# Side-chain replacements in a nanobody against a PilZ domain protein

The target is a PilZ domain-containing protein from Exiguobacterium, and the sequence shown may be just one domain of it.

Target sequence: MRYRRQETFRYILPNPRFIPYRLIWEDKELHDGEAQLLNISAHGLKMRCDYLFPLSEGLKVQVKLDLVPLIQPLDLTGHVRHRGQMGSLYDYGIRLESDSDETQQLVTMIKAYARENQ

Starting nanobody: QVQLQESGGGLVQPGGSLRLSCAASGLTFIIEDMSWYRQAPGKERELVATTFRTNPKPQYADSVKGRFTISRDNAKNTVSLQMNSLKPEDTAVYYCNLIVTRDGDYTHYWGQGTQVTVSS

Here is the predicted structure of the unmutated complex.
């Protein structure tokens, strides 16, 4: 049985967009880098990068979304729900831990970005 | 029916060495990550070392780099931890952890733990 993330209301980015991320284990930063954002929704995202994330219990992934110049950047935290290998790169499905305010800000950002990139 | 058997713990003097081993039986899924964790009395459990199925380079906690070496044998579903230059602060119960893909999700299996005590 293959791991599969259940997806609803996903925006698939038509062009590459890179976002910064940090890996955090038990409040310690293990690594930081940039990942290609592949899709995003109110509750999760998929991204691609060249670093192998351990599936350790307690690992958190923080991303910074700065997709629309007139909207304040968002720092969001989530957990890895899927890790796949794509050649020398890795795809990560992330479930976000956002509260209701962060979720609304994210939805606003996604809608604005989608309008500008139609 | 998945069983993890840890071995190799014990009492050792500072500067000594121990080798921990963990073998899995009853497992029919591919193991993604094999890891060692430890927990000292009154402290939170911490990740010590991790191996990966498709990448040969392990990852280590800063506190053990250069002293500990993790290795895995995929044919035997076994993970080992060679611990050299042991210090009193390495005293803890050590647990092996295996992560598999099962039923479309990641499942963790934990060993029962083996005690490592470093004291003079």
């Amino acid at each position: 049985m293959r791991y599969r993330r259940q997806e609803t209301f996903r925006y698939i980015l038509p062009n590459p967009r890179f976002i910064p991320y940090r890996l955090i284990w038990e409040d310690k930063e293990l690594h930081d880098g940039e990942a290609q954002l592949l899709n995003i929704s109110a509750h999760g995202l998929k991204m691609r990068c060249d670093y192998l994330f351990p599936l350790s219990e307690g690992l958190k992934v923080q991303v910074k979304l700065d997709l629309v110049p007139l909207i304040q950047p968002l720092d969001l935290t989530g957990h890895v729900r899927h890790r796949g290998q794509m050649g020398s790169l890795y795809d990560y499905g992330i479930r976000l831990e956002s509260d209701s305010d962060e979720t609304q800000q994210l939805v606003t950002m996604i809608k604005a970005y989608a309008r500008e990139n139609q | 029916q998945v069983q993890l058997q840890e071995s190799g713990g014990g009492l050792v003097q500072p500067g000594g060495s121990l080798r921990l081993s963990c073998a899995a039986s009853g497992l029919t899924f591919i193991i993604e990550d094999m890891s060692w964790y430890r927990q000292a009395p009154g402290k939170e459990r911490e990740l010590v070392a991790t191996t990966f199925r498709t990448n040969p380079k392990p990852q280590y906690a800063d506190s053990v780099k250069g002293r500990f070496t993790i290795s895995r044998d995929n044919a035997k579903n076994t993970v080992s931890l060679q611990m050299n230059s042991l210090k009193p602060e390495d005293t803890a119960v050590y647990y092996c952890n295996l992560i598999v893909t099962r039923d479309g999700d990641y499942t963790h299996y934990w060993g029962q733990g083996t005690q490592v005590t470093v004291s003079s």

Numbering is sequential along each chain, without an antibody numbering scheme. The target's site spans the loop from Tyr51 to Glu57, strand residues between Val80 and Tyr90, and a patch around Trp25.

All structures and binding outcomes here come from computer prediction, not measurement. Each step alters the binder and compares it with the parent, the best design so far.

## Step 1: Ile99 to Trp

What does tryptophan do at this CDR3 position?

Prediction: The variant binds about as well as the parent, which stays. Ile99 rests against target Leu55. Tryptophan keeps that contact, hydrogen-bonds to the leucine's backbone and reaches target Ser56. Losses elsewhere, including binder Asp105's salt bridge to target Arg81, may offset these gains.

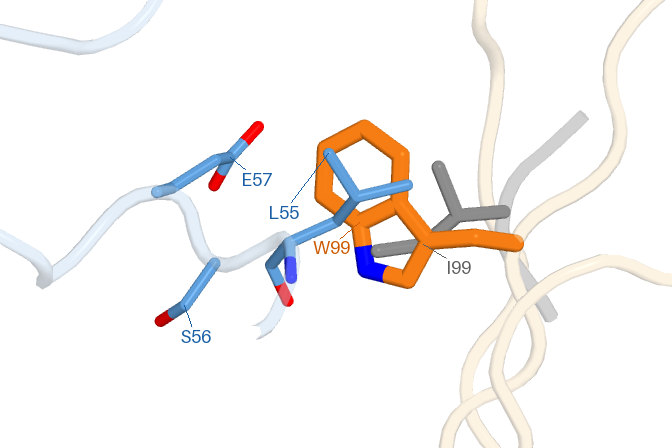
Ile99 to Trp beside target Leu55, Ser56 and Glu57, with the old side chain gray, the new one orange and target residues blue. Each close-up shows one of several predicted models, with close polar atoms joined by dashes; only those that persist from model to model count as bonds in the text.

## Step 2: Gly104 to Ile

How does a branched side chain fare here in CDR3?

Prediction: Binding is worse, so the parent remains. Gly104 has no consistent target contact, and the variant cannot be placed reliably. Contacts do not explain this, though the loop may need glycine's flexibility.

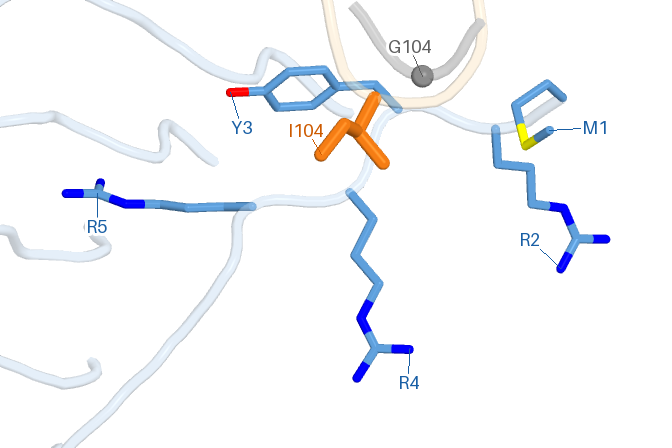
Gly104 to Ile, overlaid on the parent's pose, near target Met1 through Arg5.

## Step 3: Thr101 to Leu and His108 to Asn

What follows from these paired CDR3 replacements?

Prediction: The pair binds worse and is dropped. Thr101 makes no lasting target contact, while His108 lies against target Glu57. The variant's placement is uncertain. Losing the ring at 108 could matter, but neither replacement is tested alone.

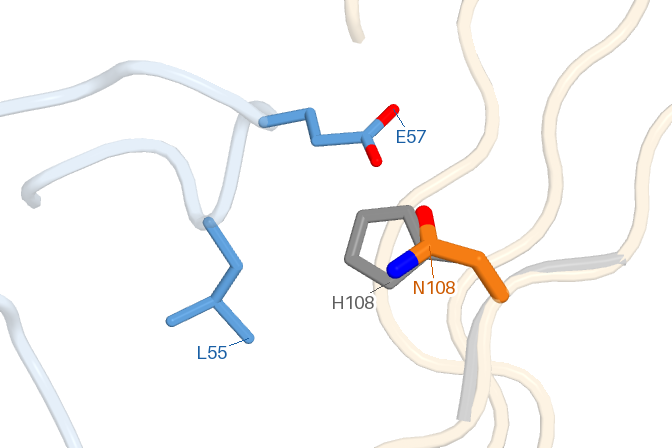
His108 to Asn, overlaid on the parent's pose, with target Leu55 and Glu57.

## Step 4: Thr54 to Ile and His108 to Tyr

What happens when CDR2 and CDR3 change together?

Prediction: This design binds better and becomes the parent. Thr54 hydrogen-bonds to target Gln85; isoleucine instead nestles against target Leu52, Arg83 and Tyr90, whose nonpolar parts plausibly suit it. Tyr108 keeps the contact with target Glu57. In the framework, binder Arg45 takes over from Leu47 against target Trp25 and forms a salt bridge with target Glu26. This step cannot divide the credit between the replacements.

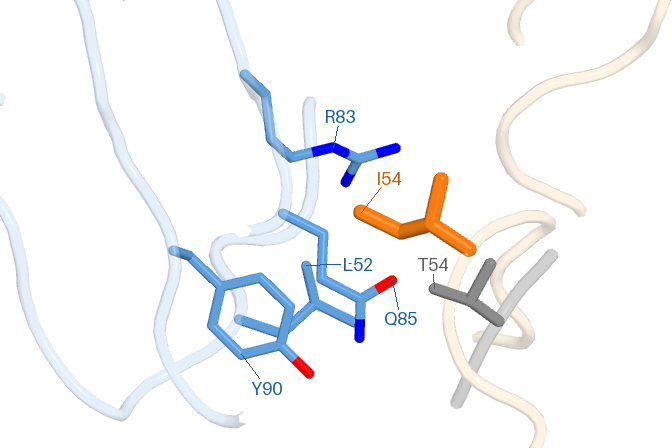
Thr54 to Ile among target Leu52, Arg83, Gln85 and Tyr90.

## Step 5: Tyr106 to Phe

What does removing this CDR3 hydroxyl do?

Prediction: Binding is essentially unchanged, and Tyr106 stays. Both rings touch target Leu55, and phenylalanine also meets target Val80, Arg81 and His82, while binder Asp33 loses a hydrogen bond. The hydroxyl appears dispensable.

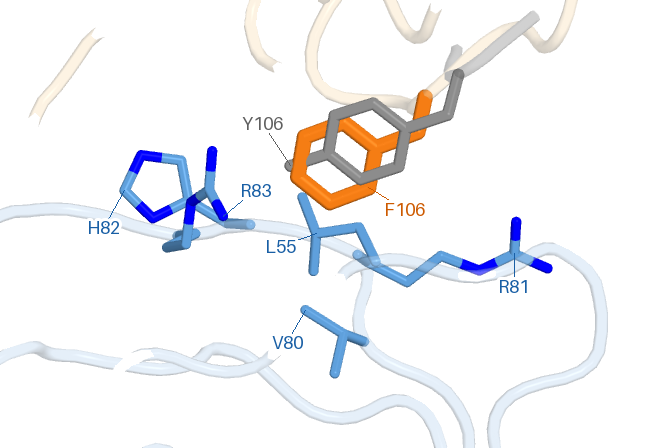
Tyr106 to Phe beside target Leu55 and Val80 through Arg83.

## Step 6: Ile54 to His

How does histidine compare at this CDR2 position?

Prediction: It binds far worse, and isoleucine is kept. No dependable arrangement of the complex emerges. A flat, polar ring probably fits poorly where isoleucine meets target Leu52, Arg83 and Tyr90.

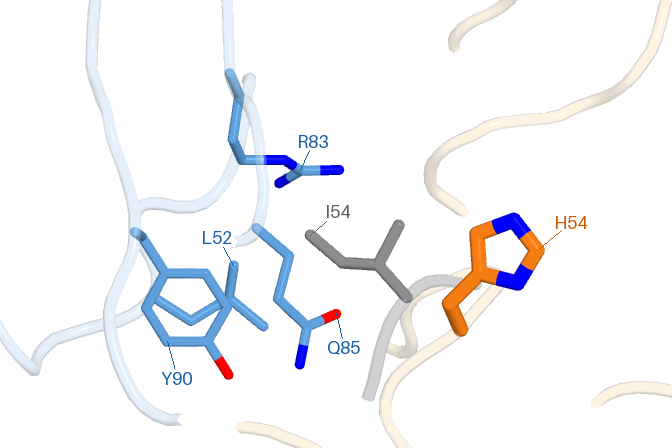
Ile54 to His with target Leu52, Arg83, Gln85 and Tyr90.

## Step 7: Asn55 to His and Tyr108 to Arg

What comes of histidine in CDR2 with arginine in CDR3?

Prediction: Much worse binding leaves the parent in place. Asn55 touches target Leu52 and hydrogen-bonds to target Tyr90, while Tyr108 leans on target Glu57. Arginine might seem a natural partner for glutamate, yet the variant has no clear docking position. Either replacement could be responsible.

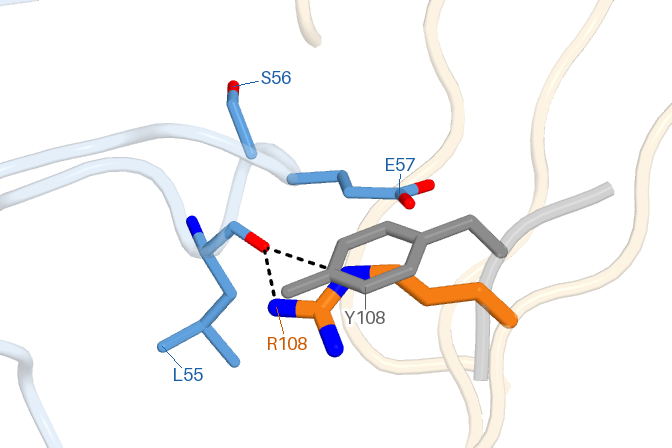
Tyr108 to Arg near target Leu55, Ser56 and Glu57.

## Step 8: Phe52 to Glu

What does an acidic side chain do here in CDR2?

Prediction: The variant binds far worse and is set aside. Binder Phe52 sits against target Leu52, whereas the glutamate version cannot be positioned with confidence. Burying a charge against leucine is likely costly.

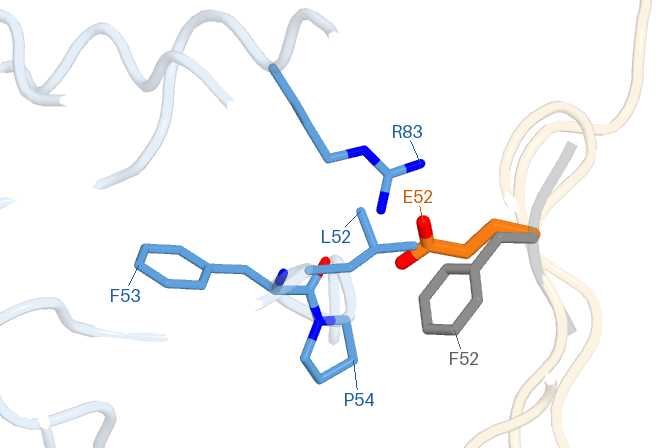
Phe52 to Glu, overlaid on the parent's pose, with target Leu52, Phe53, Pro54 and Arg83.

## Step 9: Asp33 to Gly and Tyr108 to Arg

How does glycine in CDR1 combine with arginine in CDR3?

Prediction: Together they bind far worse, so neither is kept. Asp33 hydrogen-bonds to the backbone of target Leu55 and forms a salt bridge with target Arg83; glycine has no side chain for either job. The ring against target Glu57 also goes, so the unresolved complex cannot be blamed on one replacement.

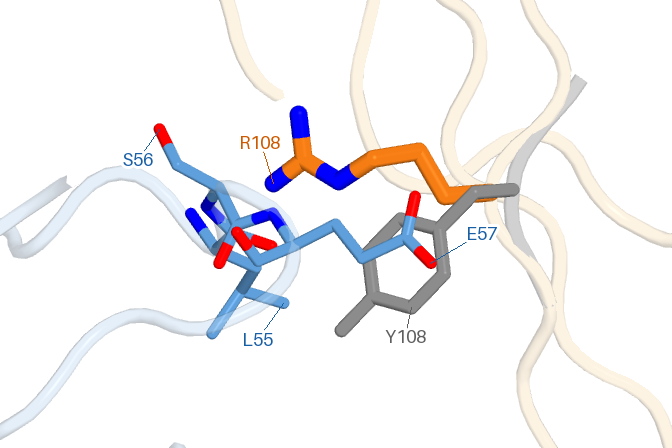
Tyr108 to Arg, overlaid on the parent's pose, beside target Leu55, Ser56 and Glu57.

## Step 10: Gln59 to Arg

What does arginine do at this CDR2 position?

Prediction: Binding is better, and Arg59 is carried forward. Like glutamine, it hydrogen-bonds to the backbone of target Leu52, but it also lies against target Tyr51 and hydrogen-bonds to it. Its length and flat, hydrogen-donating tip probably let it serve both residues. Elsewhere, binder Glu32 gains contact with target Leu55, while binder Leu47 leaves target Pro54.

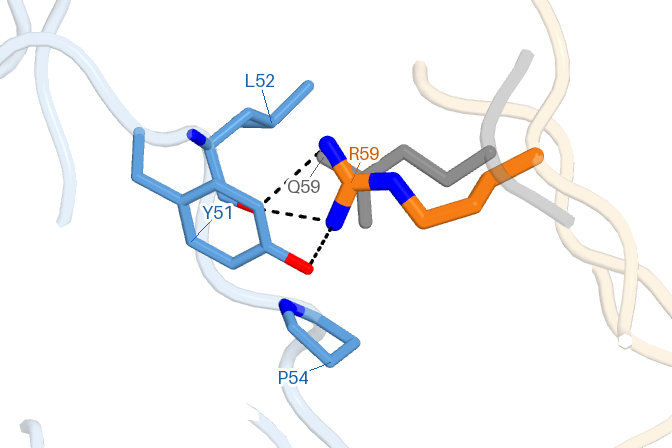
Gln59 to Arg with target Tyr51, Leu52 and Pro54.

## Step 11: Asn55 to Ser

What is the effect of shortening this CDR2 side chain?

Prediction: The two designs bind about equally, and the parent stands. Serine only grazes target Leu52 and Tyr90, while binder Tyr108 gains a hydrogen bond to the backbone of target Leu55. Asparagine's bond to Tyr90 seems optional.

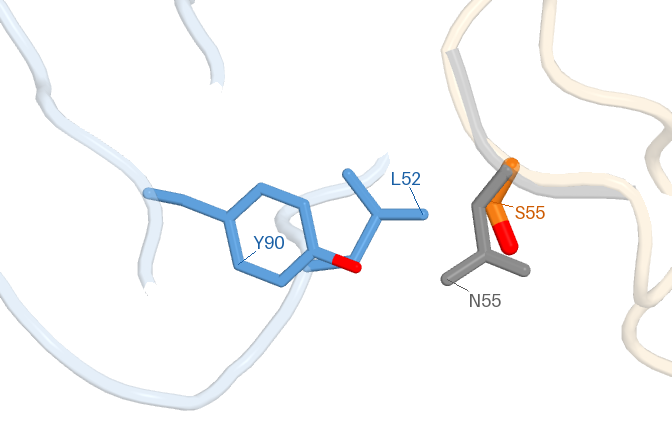
Asn55 to Ser near target Leu52 and Tyr90.

## Step 12: Phe52 to Arg

How does a positive charge fare at this CDR2 position?

Prediction: It binds far worse, so phenylalanine remains. The parent's ring covers target Leu52 and Pro54, a nonpolar surface that seems ill suited to arginine. The variant finds no convincing fit.

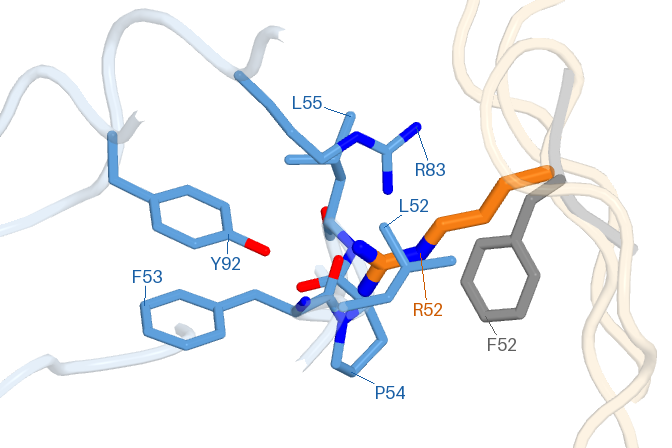
Phe52 to Arg, overlaid on the parent's pose, with target Leu52 through Leu55, Arg83 and Tyr92.

## Step 13: Asp33 to Gln

What happens with a neutral amide here in CDR1?

Prediction: Binding is much worse, and Asp33 stays. The complex is left poorly defined. Glutamine cannot reproduce the salt bridge to target Arg83, and its extra length may spoil the hydrogen bond to the backbone of target Leu55.

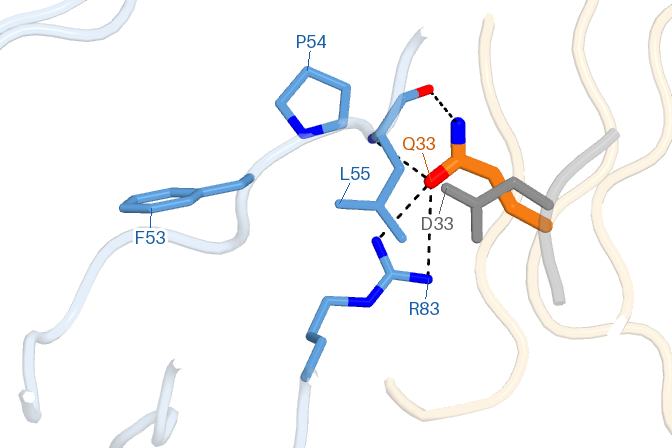
Asp33 to Gln with target Phe53, Pro54, Leu55 and Arg83.

## Step 14: Phe52 to Lys

What does lysine do in this CDR2 position?

Prediction: This variant binds far worse and is discarded. Its orientation on the target is uncertain. A flexible chain with a charged tip is probably a poor substitute for a ring against target Leu52 and Pro54.

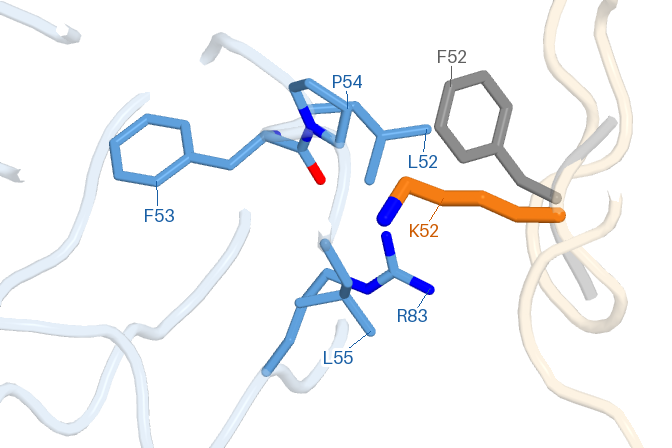
Phe52 to Lys, overlaid on the parent's pose, with target Leu52 through Leu55 and Arg83.

## Step 15: Phe52 to Glu

How does glutamate fare now that the parent carries Arg59?

Prediction: Again it binds far worse, and the parent holds. No trustworthy complex emerges. Both signs of charge do badly here, suggesting that target Leu52 and Pro54 need a nonpolar partner.

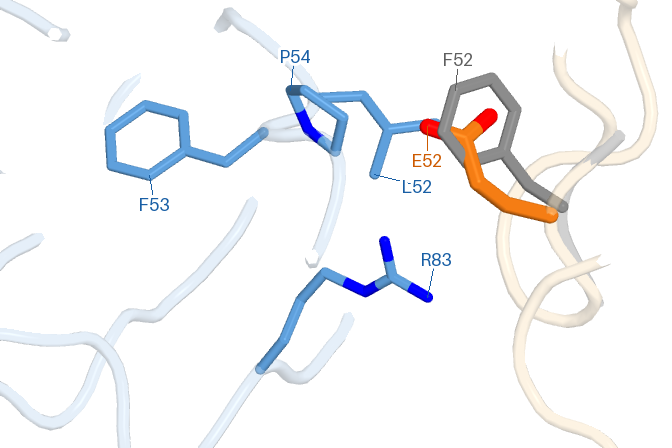
Phe52 to Glu, overlaid on the parent's pose, beside target Leu52, Phe53, Pro54 and Arg83.

## Step 16: Ile54 to Thr

What does restoring the original CDR2 residue do?

Prediction: The reversal binds far worse, so Ile54 stays. Smaller, polar threonine presumably covers target Leu52, Arg83 and Tyr90 less well, and the variant cannot be docked reliably. This isolates isoleucine's value in the current parent, without settling what Tyr108 contributes.

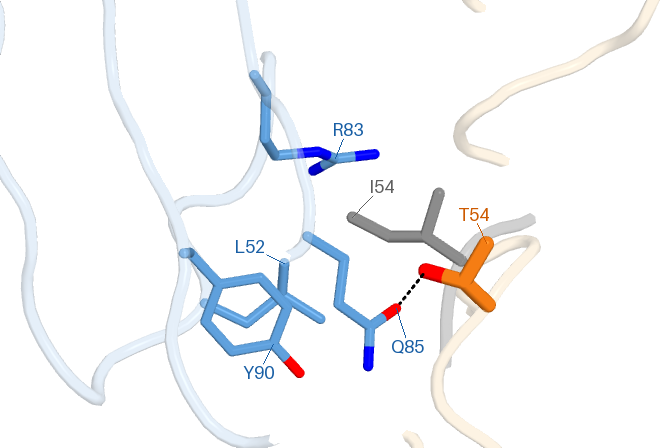
Ile54 to Thr among target Leu52, Arg83, Gln85 and Tyr90.

## Step 17: Tyr106 to Glu

How does an acid compare with this CDR3 ring?

Prediction: Far worse binding keeps tyrosine in place. In this parent it contacts target Leu55, Arg81 and His82 and hydrogen-bonds to the backbone of target Arg83. Despite the nearby arginines, glutamate yields no credible placement. Since phenylalanine is tolerated, the ring is probably what matters.

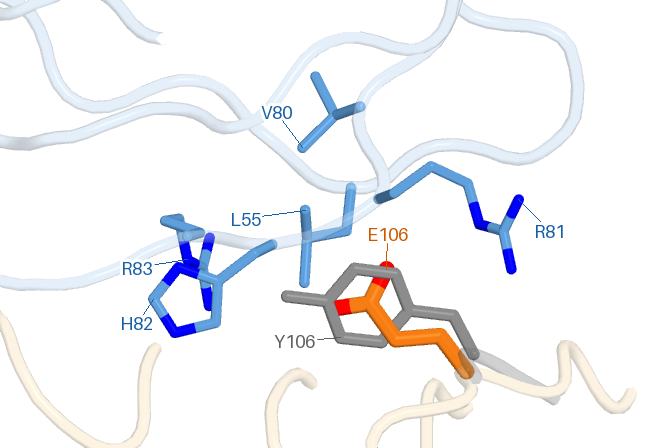
Tyr106 to Glu, overlaid on the parent's pose, with target Leu55 and Val80 through Arg83.

## Step 18: Asn55 to Gln

What is the effect of lengthening this CDR2 amide?

Prediction: Binding stays about level, and Asn55 is retained. Glutamine still touches target Leu52 but lacks the hydrogen bond to target Tyr90. As with serine, that bond appears to matter little.

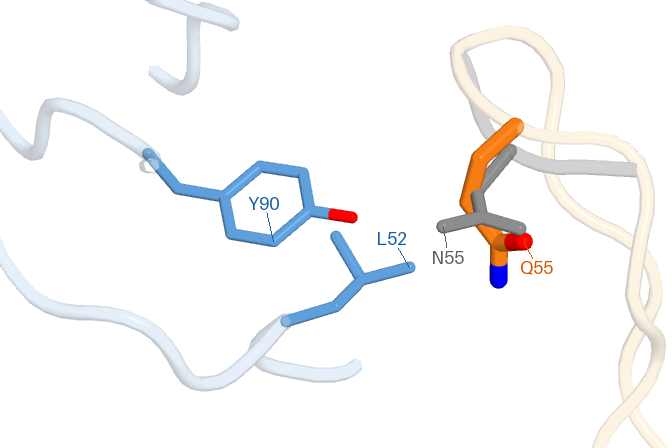
Asn55 to Gln near target Leu52 and Tyr90.

## Step 19: Ile99 to Ala

What does a small side chain do here in CDR3?

Prediction: The alanine design binds better and replaces the parent. Ala99 still touches target Leu55, while binder Tyr108 now reaches target Leu55 and Ser56, and binder Asp105 settles against target Arg81. Tryptophan brings no net gain here, so bulk seems unnecessary, and alanine may let neighboring residues move closer.

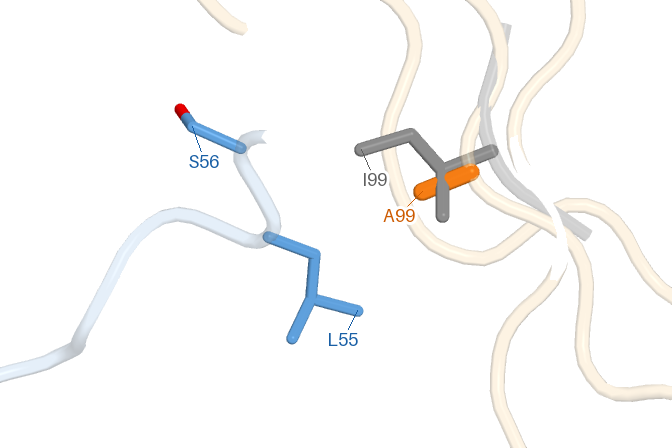
Ile99 to Ala beside target Leu55 and Ser56.

## The resulting design

The best design overall carries Ile54, Arg59, Ala99 and Tyr108. It is predicted to bind far better than the starting nanobody, with moderate confidence in the modelled interface.

Final nanobody: QVQLQESGGGLVQPGGSLRLSCAASGLTFIIEDMSWYRQAPGKERELVATTFRINPKPRYADSVKGRFTISRDNAKNTVSLQMNSLKPEDTAVYYCNLAVTRDGDYTYYWGQGTQVTVSS

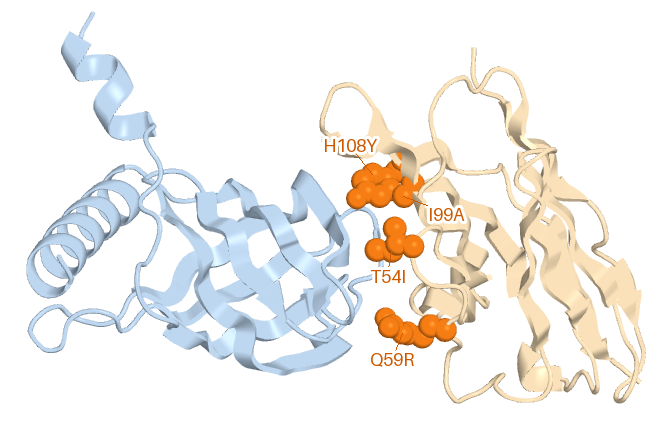
The whole final complex, with the target pale blue, the binder pale orange and side chains that differ from the start as orange spheres.

## What this target wants from a binder

The predictions favor nonpolar cover for the target's loop and adjoining strands: binder Phe52 against target Leu52 and Pro54, binder Ile54 against target Leu52, Arg83 and Tyr90, and an aromatic ring at binder 106 beside target Leu55, Arg81 and His82.

They also favor well-placed charges: binder Asp33 for target Arg83 and the Leu55 backbone, and binder Arg59 for target Tyr51 and the Leu52 backbone. Binder Glu32, Arg45 and Asp105 add modelled salt bridges to target Arg83, Glu26 and Arg81, respectively, but are never varied.

Alanine is preferred at binder 99, and binder 55 accepts asparagine, serine or glutamine. Binder Tyr108 lies along target Leu55 to Glu57, though it is never tested alone.

The predictions argue against charge at binder 52, glutamate at 106, histidine or threonine at 54, glutamine at 33 and isoleucine at 104. Arginine or asparagine at 108 is suspect, but appears only alongside other replacements.